# A minibinder for glutathione peroxidase, one design at a time

The surface our binder covers is a patch of loops, with a short stretch of helix, on a glutathione peroxidase from Sphingomonadales. It mixes aromatic rings and a methionine with lysines and exposed backbone. Every structure and binding outcome discussed here is computed, not measured.

Target sequence: MVFSATRAQTPPPPVSAPAPASAVGKPAAKSAYDFTLTRIDGKPLPLSAYKGQVVLLVNTASFCGFTPQYEGLQKLQTAYQGKGFTVIGVPSGDFMSQEYDDNGKIKEFCDTKFGITFPMAEKAHVKGPQAIPLYRWAKAQIPAENEPKWNFHKFLIGKDGKVIAGFNSKVTPQSPELTGAIEKAIKA

Starting binder, 92 residues: NAYRDYLDELDDFYDRLERDRRVRRAARLTRRFIRMLKRKLDDEEDDALEMAYWFLLDQIVLLSQLERDADDDDARRAIRREKRRIRRVLRR

Backbone model:
């Protein structure tokens, strides 16, 4: 008997709360660096590899009206690489199932359609009680725009691994609100 | 509410699109999502209105792509009309 029947009531804030039964050993995560994602090719993607860098964490989809934002995200990556910045993409089907089921197809789409060079995690849940631990933790760190409401929600994570802000799907990669926040975070 | 009422009209629009083989699968998937969203709205689920809002914003962009790809003026006019209907609902 491996499932719990009681976790569907309300999603609690994930601050210090243990993740559902699949999570291990993170009762008091202090920063993003306490988390490891899985890359789209199956290898580990520890966020601690990005200590001292600004990270833009974005949940993505291949069949969304906002999918053209991949182009703008890649432009941010190219413009700020070597300046202490990276995008990390997290594919998800949480919003209208607008993502492939197969990680190989997701990777092929990103590579061939948009030439994506920033890190991509494996397809994951980013909303609700099934969200991966990083997203549950991020929700607890800021009071607003703290959970994806659609595809291409963005979290800006500072050089200390703390969440600076969230940006909803309408905030494009080239919006002055976002680029200004990135530049401020880089110079901090 | 206005989102719930409008979703019937959008379903009719996609029902007509389902007859076109080039977009049939996408139209079918969209109609399935509309039915689920109507059920959530009828049941007054906590996140139903917000989900409808983001869905309709997403639809405007997808319909703009479809408009660019359309091969006749009647199709483009029908798509533009549907986008205007969505924008009107979103103002509420």
């Amino acid at each position: 008997m491996v499932f719990s029947a009681t976790r569907a009531q309300t999603p609690p804030p994930p601050v210090s709360a243990p993740a559902p039964a699949s999570a291990v050993g993170k009762p008091a995560a202090k920063s993003a660096y306490d988390f490891t994602l899985t890359r789209i090719d199956g290898k580990p993607l520890p966020l601690s590899a990005y200590k001292g860098q600004v990270v833009l964490l974005v949940n993505t989809a291949s069949f969304c009206g906002f999918t053209p934002q991949y182009e703008g995200l890649q432009k941010l990556q190219t413009a700020y690489q070597g300046k202490g910045f990276t995008v990390i993409g997290v594919p998800s089907g949480d919003f209208m199932s607008q993502e492939y089921d197969d990680n190989g197809k997701i990777k092929e789409f990103c590579d061939t359609k948009f030439g994506i060079t920033f890190p991509m995690a494996e397809k994951a849940h980013v909303k609700g009680p099934q969200a991966i631990p990083l997203y549950r933790w991020a929700k607890a760190q800021i009071p607003a725009e703290n959970e994806p409401k659609w595809n291409f929600h963005k979290f800006l994570i500072g050089k200390d691994g703390k969440v600076i802000a969230g940006f909803n799907s309408k905030v494009t990669p080239q919006s002055p609100e976002l680029t200004g926040a990135i530049e401020k975070a880089i110079k901090a | 509410n206005a989102y719930r009422d409008y979703l019937d009209e959008l379903d009719d629009f996609y029902d007509r699109l389902e007859r076109d083989r080039r977009v049939r699968r996408a139209a079918r998937l969209t109609r399935r999502f509309i039915r689920m969203l109507k059920r959530k709205l009828d049941d007054e689920e906590d996140d139903a209105l917000e989900m409808a809002y983001w869905f309709l914003l997403d639809q405007i962009v997808l319909l703009s792509q479809l408009e660019r790809d359309a091969d006749d003026d009647d199709a483009r006019r029908a798509i533009r009309r549907e986008k205007r209907r969505i924008r009107r609902v979103l103002r509420r």

The binder meets this patch with its second and third helices. Substitutions are always in the binder, and each design is made from the running best and compared with it.

## 1. Met51 to Trp

Q: Met51, on the third helix, only grazes target Trp150. Might the Trp variant be expected to bind more poorly?

A: No; it should bind better. Trp51 lies against target Asp94, Phe95, Met96 and Trp150, probably filling space that methionine leaves open. The pose shifts: binder Leu29 and Phe33 reach target Phe63, while binder Thr30 and Phe33 leave target Met96. This becomes the running best.

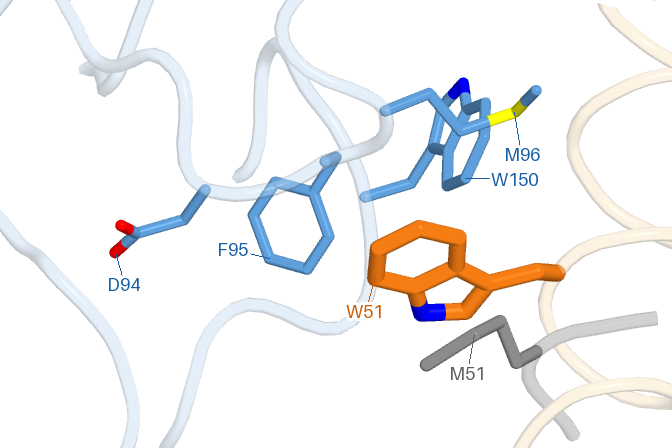
Met51 to Trp near target Asp94, Phe95, Met96 and Trp150, with the old side chain gray, the new one orange and target residues blue. Only one of the repeated predictions is pictured each time, with dashes for its possible hydrogen bonds; some don't hold up in repeat predictions, and the text doesn't count them.

## 2. Leu29 to Asn

Q: Leu29, on the second helix, rests on target Phe63. Is Asn a gain-of-affinity substitution?

A: No, predicted affinity falls sharply. Asn29 finds no lasting partner, and binder Phe33 also loses Phe63. A short polar amide is probably poor cover for an aromatic ring.

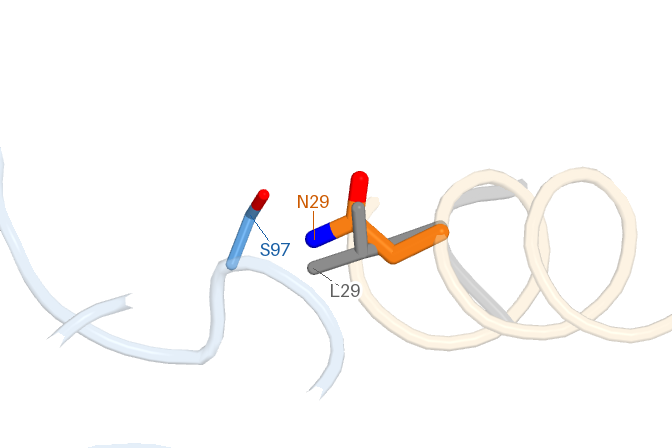
Leu29 to Asn with target Ser97, the old binder overlaid on the new pose.

## 3. Phe55 to Tyr

Q: Phe55, on the third helix, contacts target Met96 and Trp150. We want a binder at least as good as the running best. Does Tyr clear that bar?

A: Yes, it roughly matches it in the prediction. Tyr55 keeps both partners, suggesting that the ring does the work and the hydroxyl adds little. With no gain, Phe55 stays.

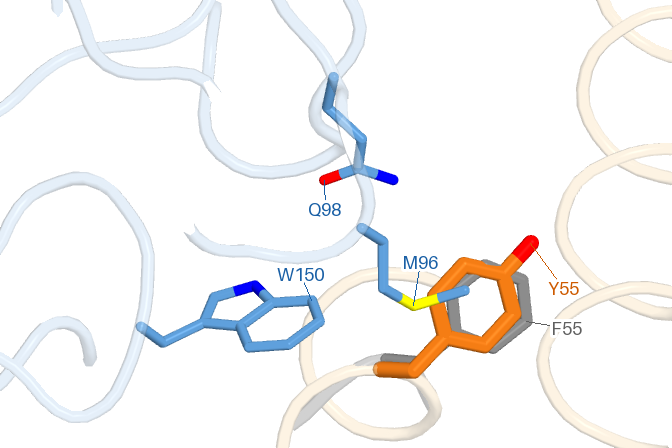
Phe55 to Tyr beside target Met96, Gln98 and Trp150.

## 4. Trp54 to Phe and Phe55 to Gln

Q: Trp54, on the third helix, spans target Phe66, Trp150 and Asn168 through Lys170, while Phe55 covers Met96 and Trp150. How does replacing both alter recognition?

A: Modelled recognition worsens. Phe54 touches target Lys149, Trp150 and Asn168 but misses Phe66, Ser169 and Lys170. Gln55 keeps Trp150 and hydrogen-bonds to target Gln98, but leaves Met96. Reduced aromatic surface is a plausible cause, though we cannot divide the blame.

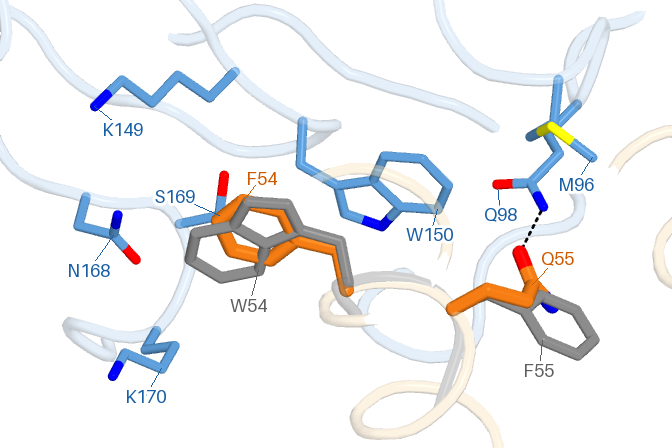
Trp54 to Phe and Phe55 to Gln among target Met96, Gln98, Lys149, Trp150 and Asn168 through Lys170.

## 5. Asp58 to Pro

Q: Asp58, on the third helix, sits against target Cys64, Gly65 and Phe66 and hydrogen-bonds to Trp150. Might the Pro variant be expected to bind more poorly?

A: Yes, much poorer binding is expected, and no reliable bound arrangement emerges. Proline removes the carboxylate and lacks the backbone NH a helix needs, so it may damage both contact and scaffold.

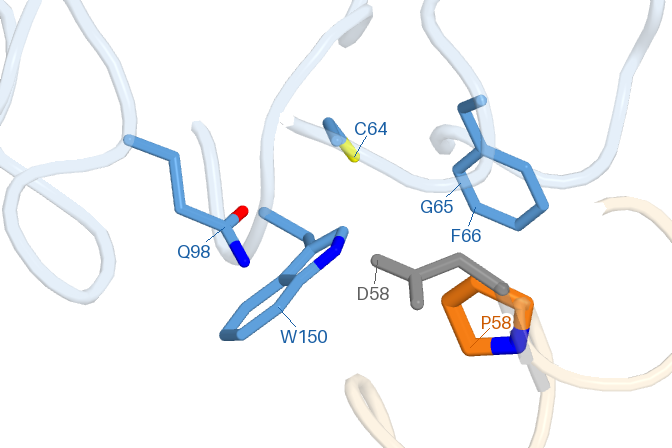
Asp58 to Pro, overlaid on the earlier pose, with target Cys64, Gly65, Phe66, Gln98 and Trp150.

## 6. Phe55 to Arg

Q: Return to Phe55 and its target partners, Met96 and Trp150. Is Arg a gain-of-affinity substitution?

A: No, computed affinity drops steeply. The binder cannot be placed with confidence, so we have no new contacts to read. Burying a charge between two nonpolar side chains is probably costly.

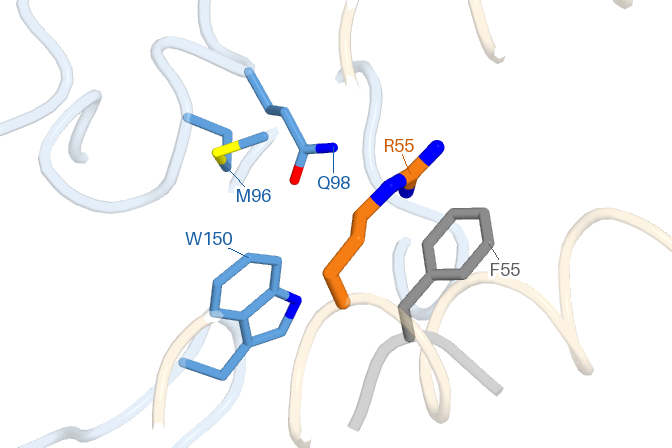
Phe55 to Arg with target Met96, Gln98 and Trp150.

## 7. Leu29 to Ile

Q: Leu29 touches target Phe63. Does its isomer, Ile, give a design at least as good as the running best?

A: No, it is predicted to fall short. Ile29 merely brushes target Met96, and neither it nor binder Phe33 holds Phe63. Being greasy seems insufficient here; branching next to the backbone may put the bulk in the wrong place.

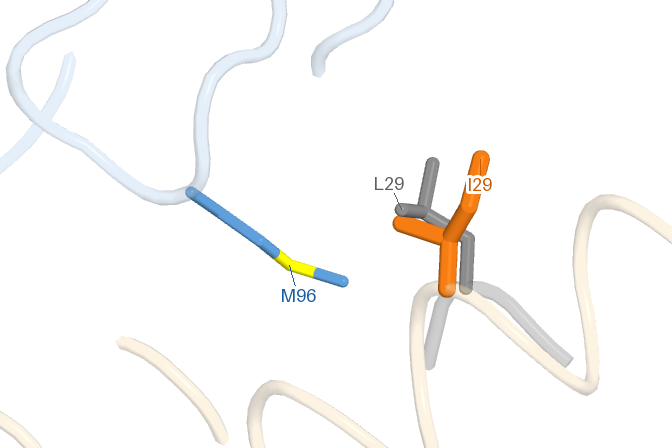
Leu29 to Ile with target Met96, the old binder overlaid on the new pose.

## 8. Phe33 to Met

Q: Phe33, on the second helix, lies against target Phe63 and Gln98. How does Met alter recognition?

A: Predicted recognition is essentially unchanged. Met33 keeps Gln98 and trades Phe63 for target Met96, while binder Leu29 loses Phe63. A flexible nonpolar chain apparently offers an equivalent fit. The running best keeps Phe33.

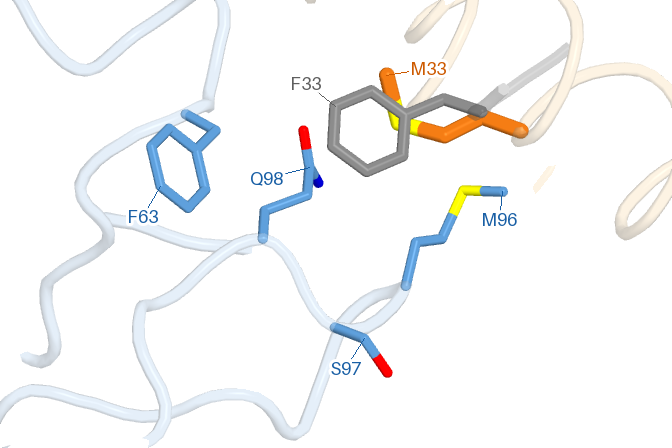
Phe33 to Met near target Phe63, Met96, Ser97 and Gln98.

## 9. Trp54 to Arg and Phe55 to Ile

Q: Trp54 stretches from target Phe66 to Lys170, and Phe55 meets Met96 and Trp150. Might this double variant be expected to bind more poorly?

A: Yes, it should bind far more poorly, and its placement is unreliable. Two rings disappear, and a positive charge arrives at a position near target lysines. Either could hurt, and this design cannot separate the substitutions.

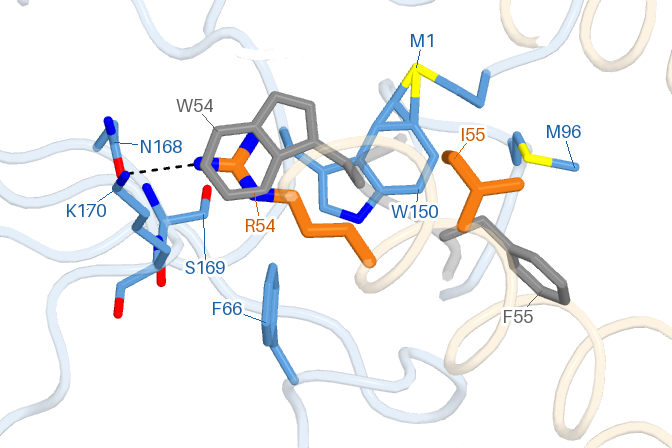
Trp54 to Arg and Phe55 to Ile with target residues including Phe66, Met96, Trp150 and Asn168 through Lys170.

## 10. Phe55 to Ala

Q: Phe55 bridges target Met96 and Trp150. Is trimming it to Ala a gain-of-affinity substitution?

A: No, it greatly reduces predicted affinity. Ala55 touches only Trp150, and binder Leu29 and Phe33 both come off target Phe63. The ring probably fills a space that helps seat the neighbouring helix too.

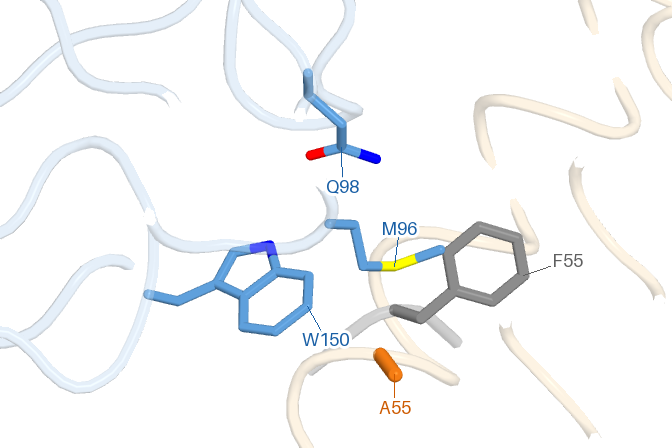
Phe55 to Ala beside target Met96, Gln98 and Trp150.

## 11. Leu29 to Arg

Q: Consider Leu29 on target Phe63 again. Does the Arg variant at least equal the running best?

A: Yes, and it is predicted to surpass it. Arg29 stays on Phe63, and binder Phe33 adds target Met96. Arginine's long stem and flat charged tip can both lie against a ring, which may supply the reach that Asn and Ile lack. The running best now carries Arg29 and Trp51.

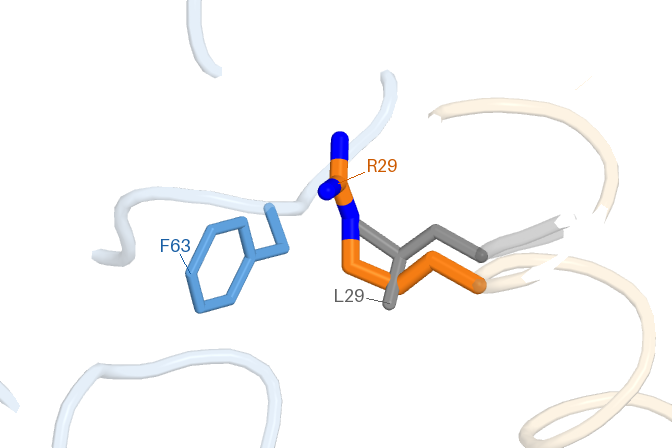
Leu29 to Arg with target Phe63.

## 12. Met36 to Lys

Q: Met36, on the second helix, leans on target Met96. How does Lys alter recognition?

A: In the model, recognition stays about the same. Lys36 keeps Met96 and hydrogen-bonds to target Ser97, but binder Phe55 loses Met96. Lysine's hydrocarbon stem probably stands in for methionine, with gains and losses cancelling. Met36 is retained.

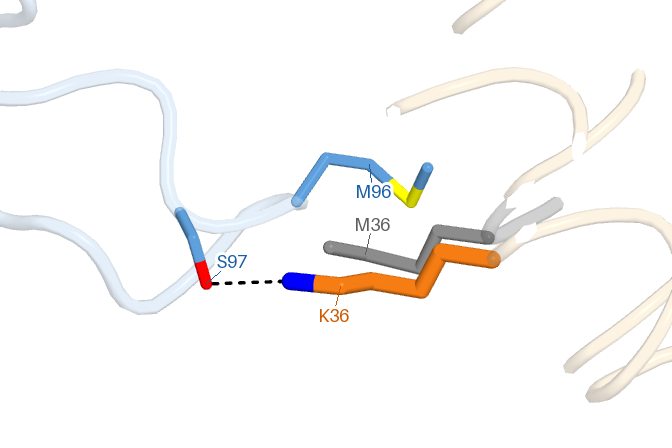
Met36 to Lys beside target Met96 and Ser97.

## 13. Arg29 to Ser

Q: Arg29 lies on target Phe63. Might the Ser variant be expected to bind more poorly?

A: Yes, far poorer binding is expected. Ser29 makes no persistent contact and the pose moves, taking binder Phe33 off target Phe63 and Gln98, and binder Met36 off target Met96. Like asparagine, serine is probably too short and polar to hold this end.

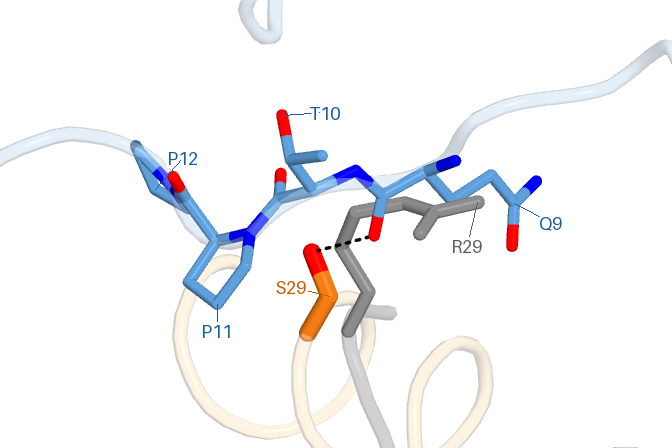
Arg29 to Ser with target Gln9, Thr10, Pro11 and Pro12, the old binder overlaid on the new pose.

## 14. Glu50 to Phe

Q: Glu50, on the third helix, forms a salt bridge with target Lys149. Is Phe a gain-of-affinity substitution?

A: No, it lowers predicted affinity. Phe50 still touches Lys149, but the salt bridge is gone and binder Trp54 loses that lysine. This site appears to value an opposite charge over extra nonpolar surface.

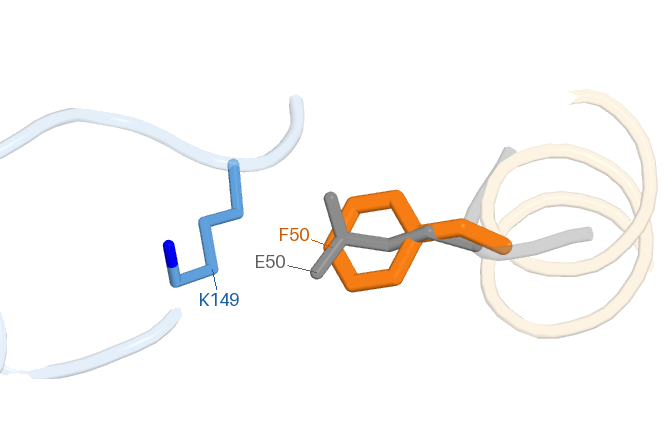
Glu50 to Phe with target Lys149.

## 15. Asp58 to Asn

Q: Asp58 nestles against target Cys64, Gly65 and Phe66 and hydrogen-bonds to Trp150. Does the similarly shaped Asn measure up to the running best?

A: No, it is predicted to fall far short. Asn58 loses Cys64 but keeps the other partners and the hydrogen bond, so the contacts hardly explain so large a drop. Perhaps the loop's backbone NH groups favor a charged acceptor, which neither Asn nor Pro supplies.

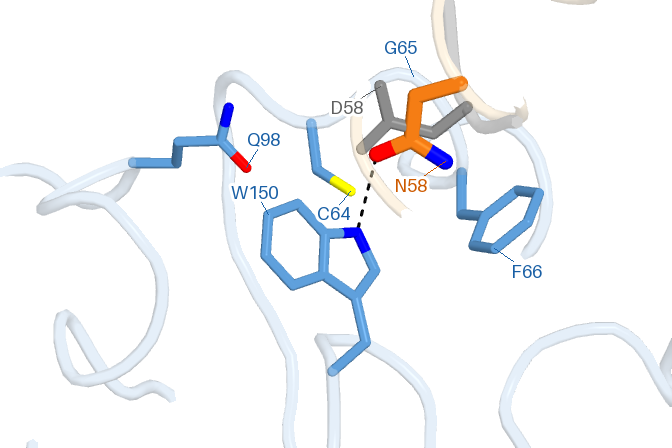
Asp58 to Asn among target Cys64, Gly65, Phe66, Gln98 and Trp150.

## 16. Leu37 to Met and Trp51 to Leu

Q: Leu37, on the second helix, just skims target Met96, while Trp51 covers Asp94, Phe95, Met96 and Trp150. How does this pair of substitutions alter recognition?

A: Predicted recognition improves. Met37 settles on Met96, and Leu51 keeps only Met96 and Trp150. Binder Lys40 also reaches Met96, and binder Asp58 gains hydrogen bonds to the backbone of target Gly65 and Phe66. A snugger fit around Met96 may be responsible, but neither substitution can be credited alone. Both join the running best.

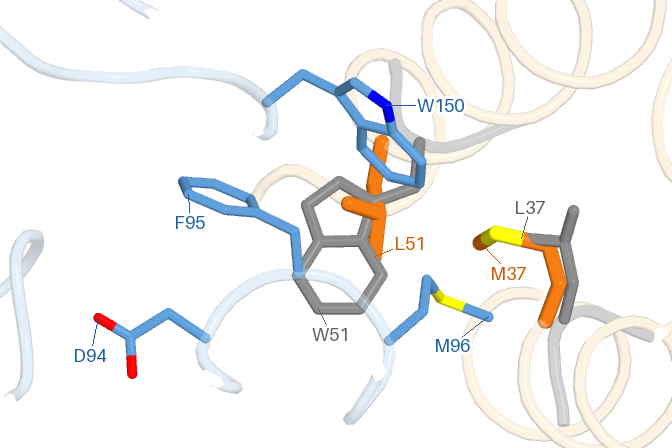
Leu37 to Met and Trp51 to Leu near target Asp94, Phe95, Met96 and Trp150.

## 17. Met37 to Lys and Lys40 to His

Q: Met37 and Lys40, both on the second helix, touch target Met96. Might this double variant be expected to bind more poorly?

A: Yes, it should bind much more poorly. Lys37 still meets Met96, but His40 has no stable partner, and binder Leu57 loses target Lys170. A charge at 37 or shorter reach at 40 could be the cause; we cannot tell which.

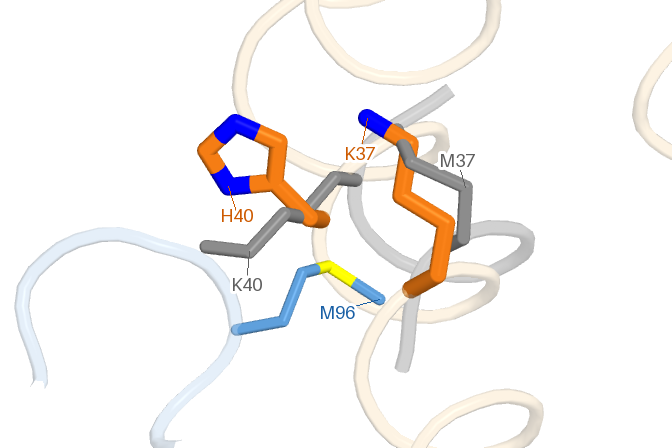
Met37 to Lys and Lys40 to His with target Met96.

## What this target wants

The best overall is design 16, which differs from the start by Leu29 to Arg, Leu37 to Met and Met51 to Leu. It is predicted to bind far better than the start, with a confidently modelled interface.

Final binder: NAYRDYLDELDDFYDRLERDRRVRRAARRTRRFIRMMKRKLDDEEDDALELAYWFLLDQIVLLSQLERDADDDDARRAIRREKRRIRRVLRR

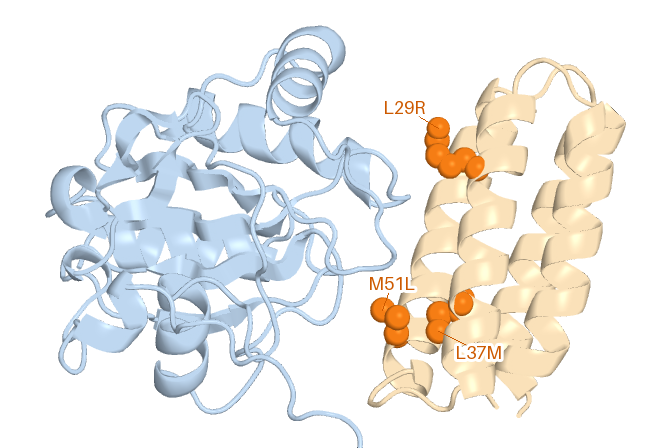
The whole final complex, with the target pale blue, the binder pale orange and side chains that differ from the start as orange spheres.

On the third helix, the predictions favor Asp58 against target Cys64 through Phe66 and Trp150, an acid at 50 for target Lys149, and an aromatic ring, Phe or Tyr, at 55. Trp54 covers a broad area and seems worth keeping, though it is never changed alone. Position 51 suits a nonpolar side chain on target Met96 and Trp150: Trp, or Leu alongside Met37. Binder Leu57, Val61 and Gln65 also make contact but are untested.

On the second helix, the predictions favor reach to target Phe63 from position 29, best provided by Arg. Binder Phe33, Met36, Met37 and Lys40 gather around target Met96, with Met tolerated at 33 and Lys at 36.

They disfavor short polar residues or Ile at 29, Ala or Arg at 55, Phe at 50, and Pro or even Asn at 58. Replacing the rings at 54 and 55 together, or pairing Lys37 with His40, is also predicted to weaken binding.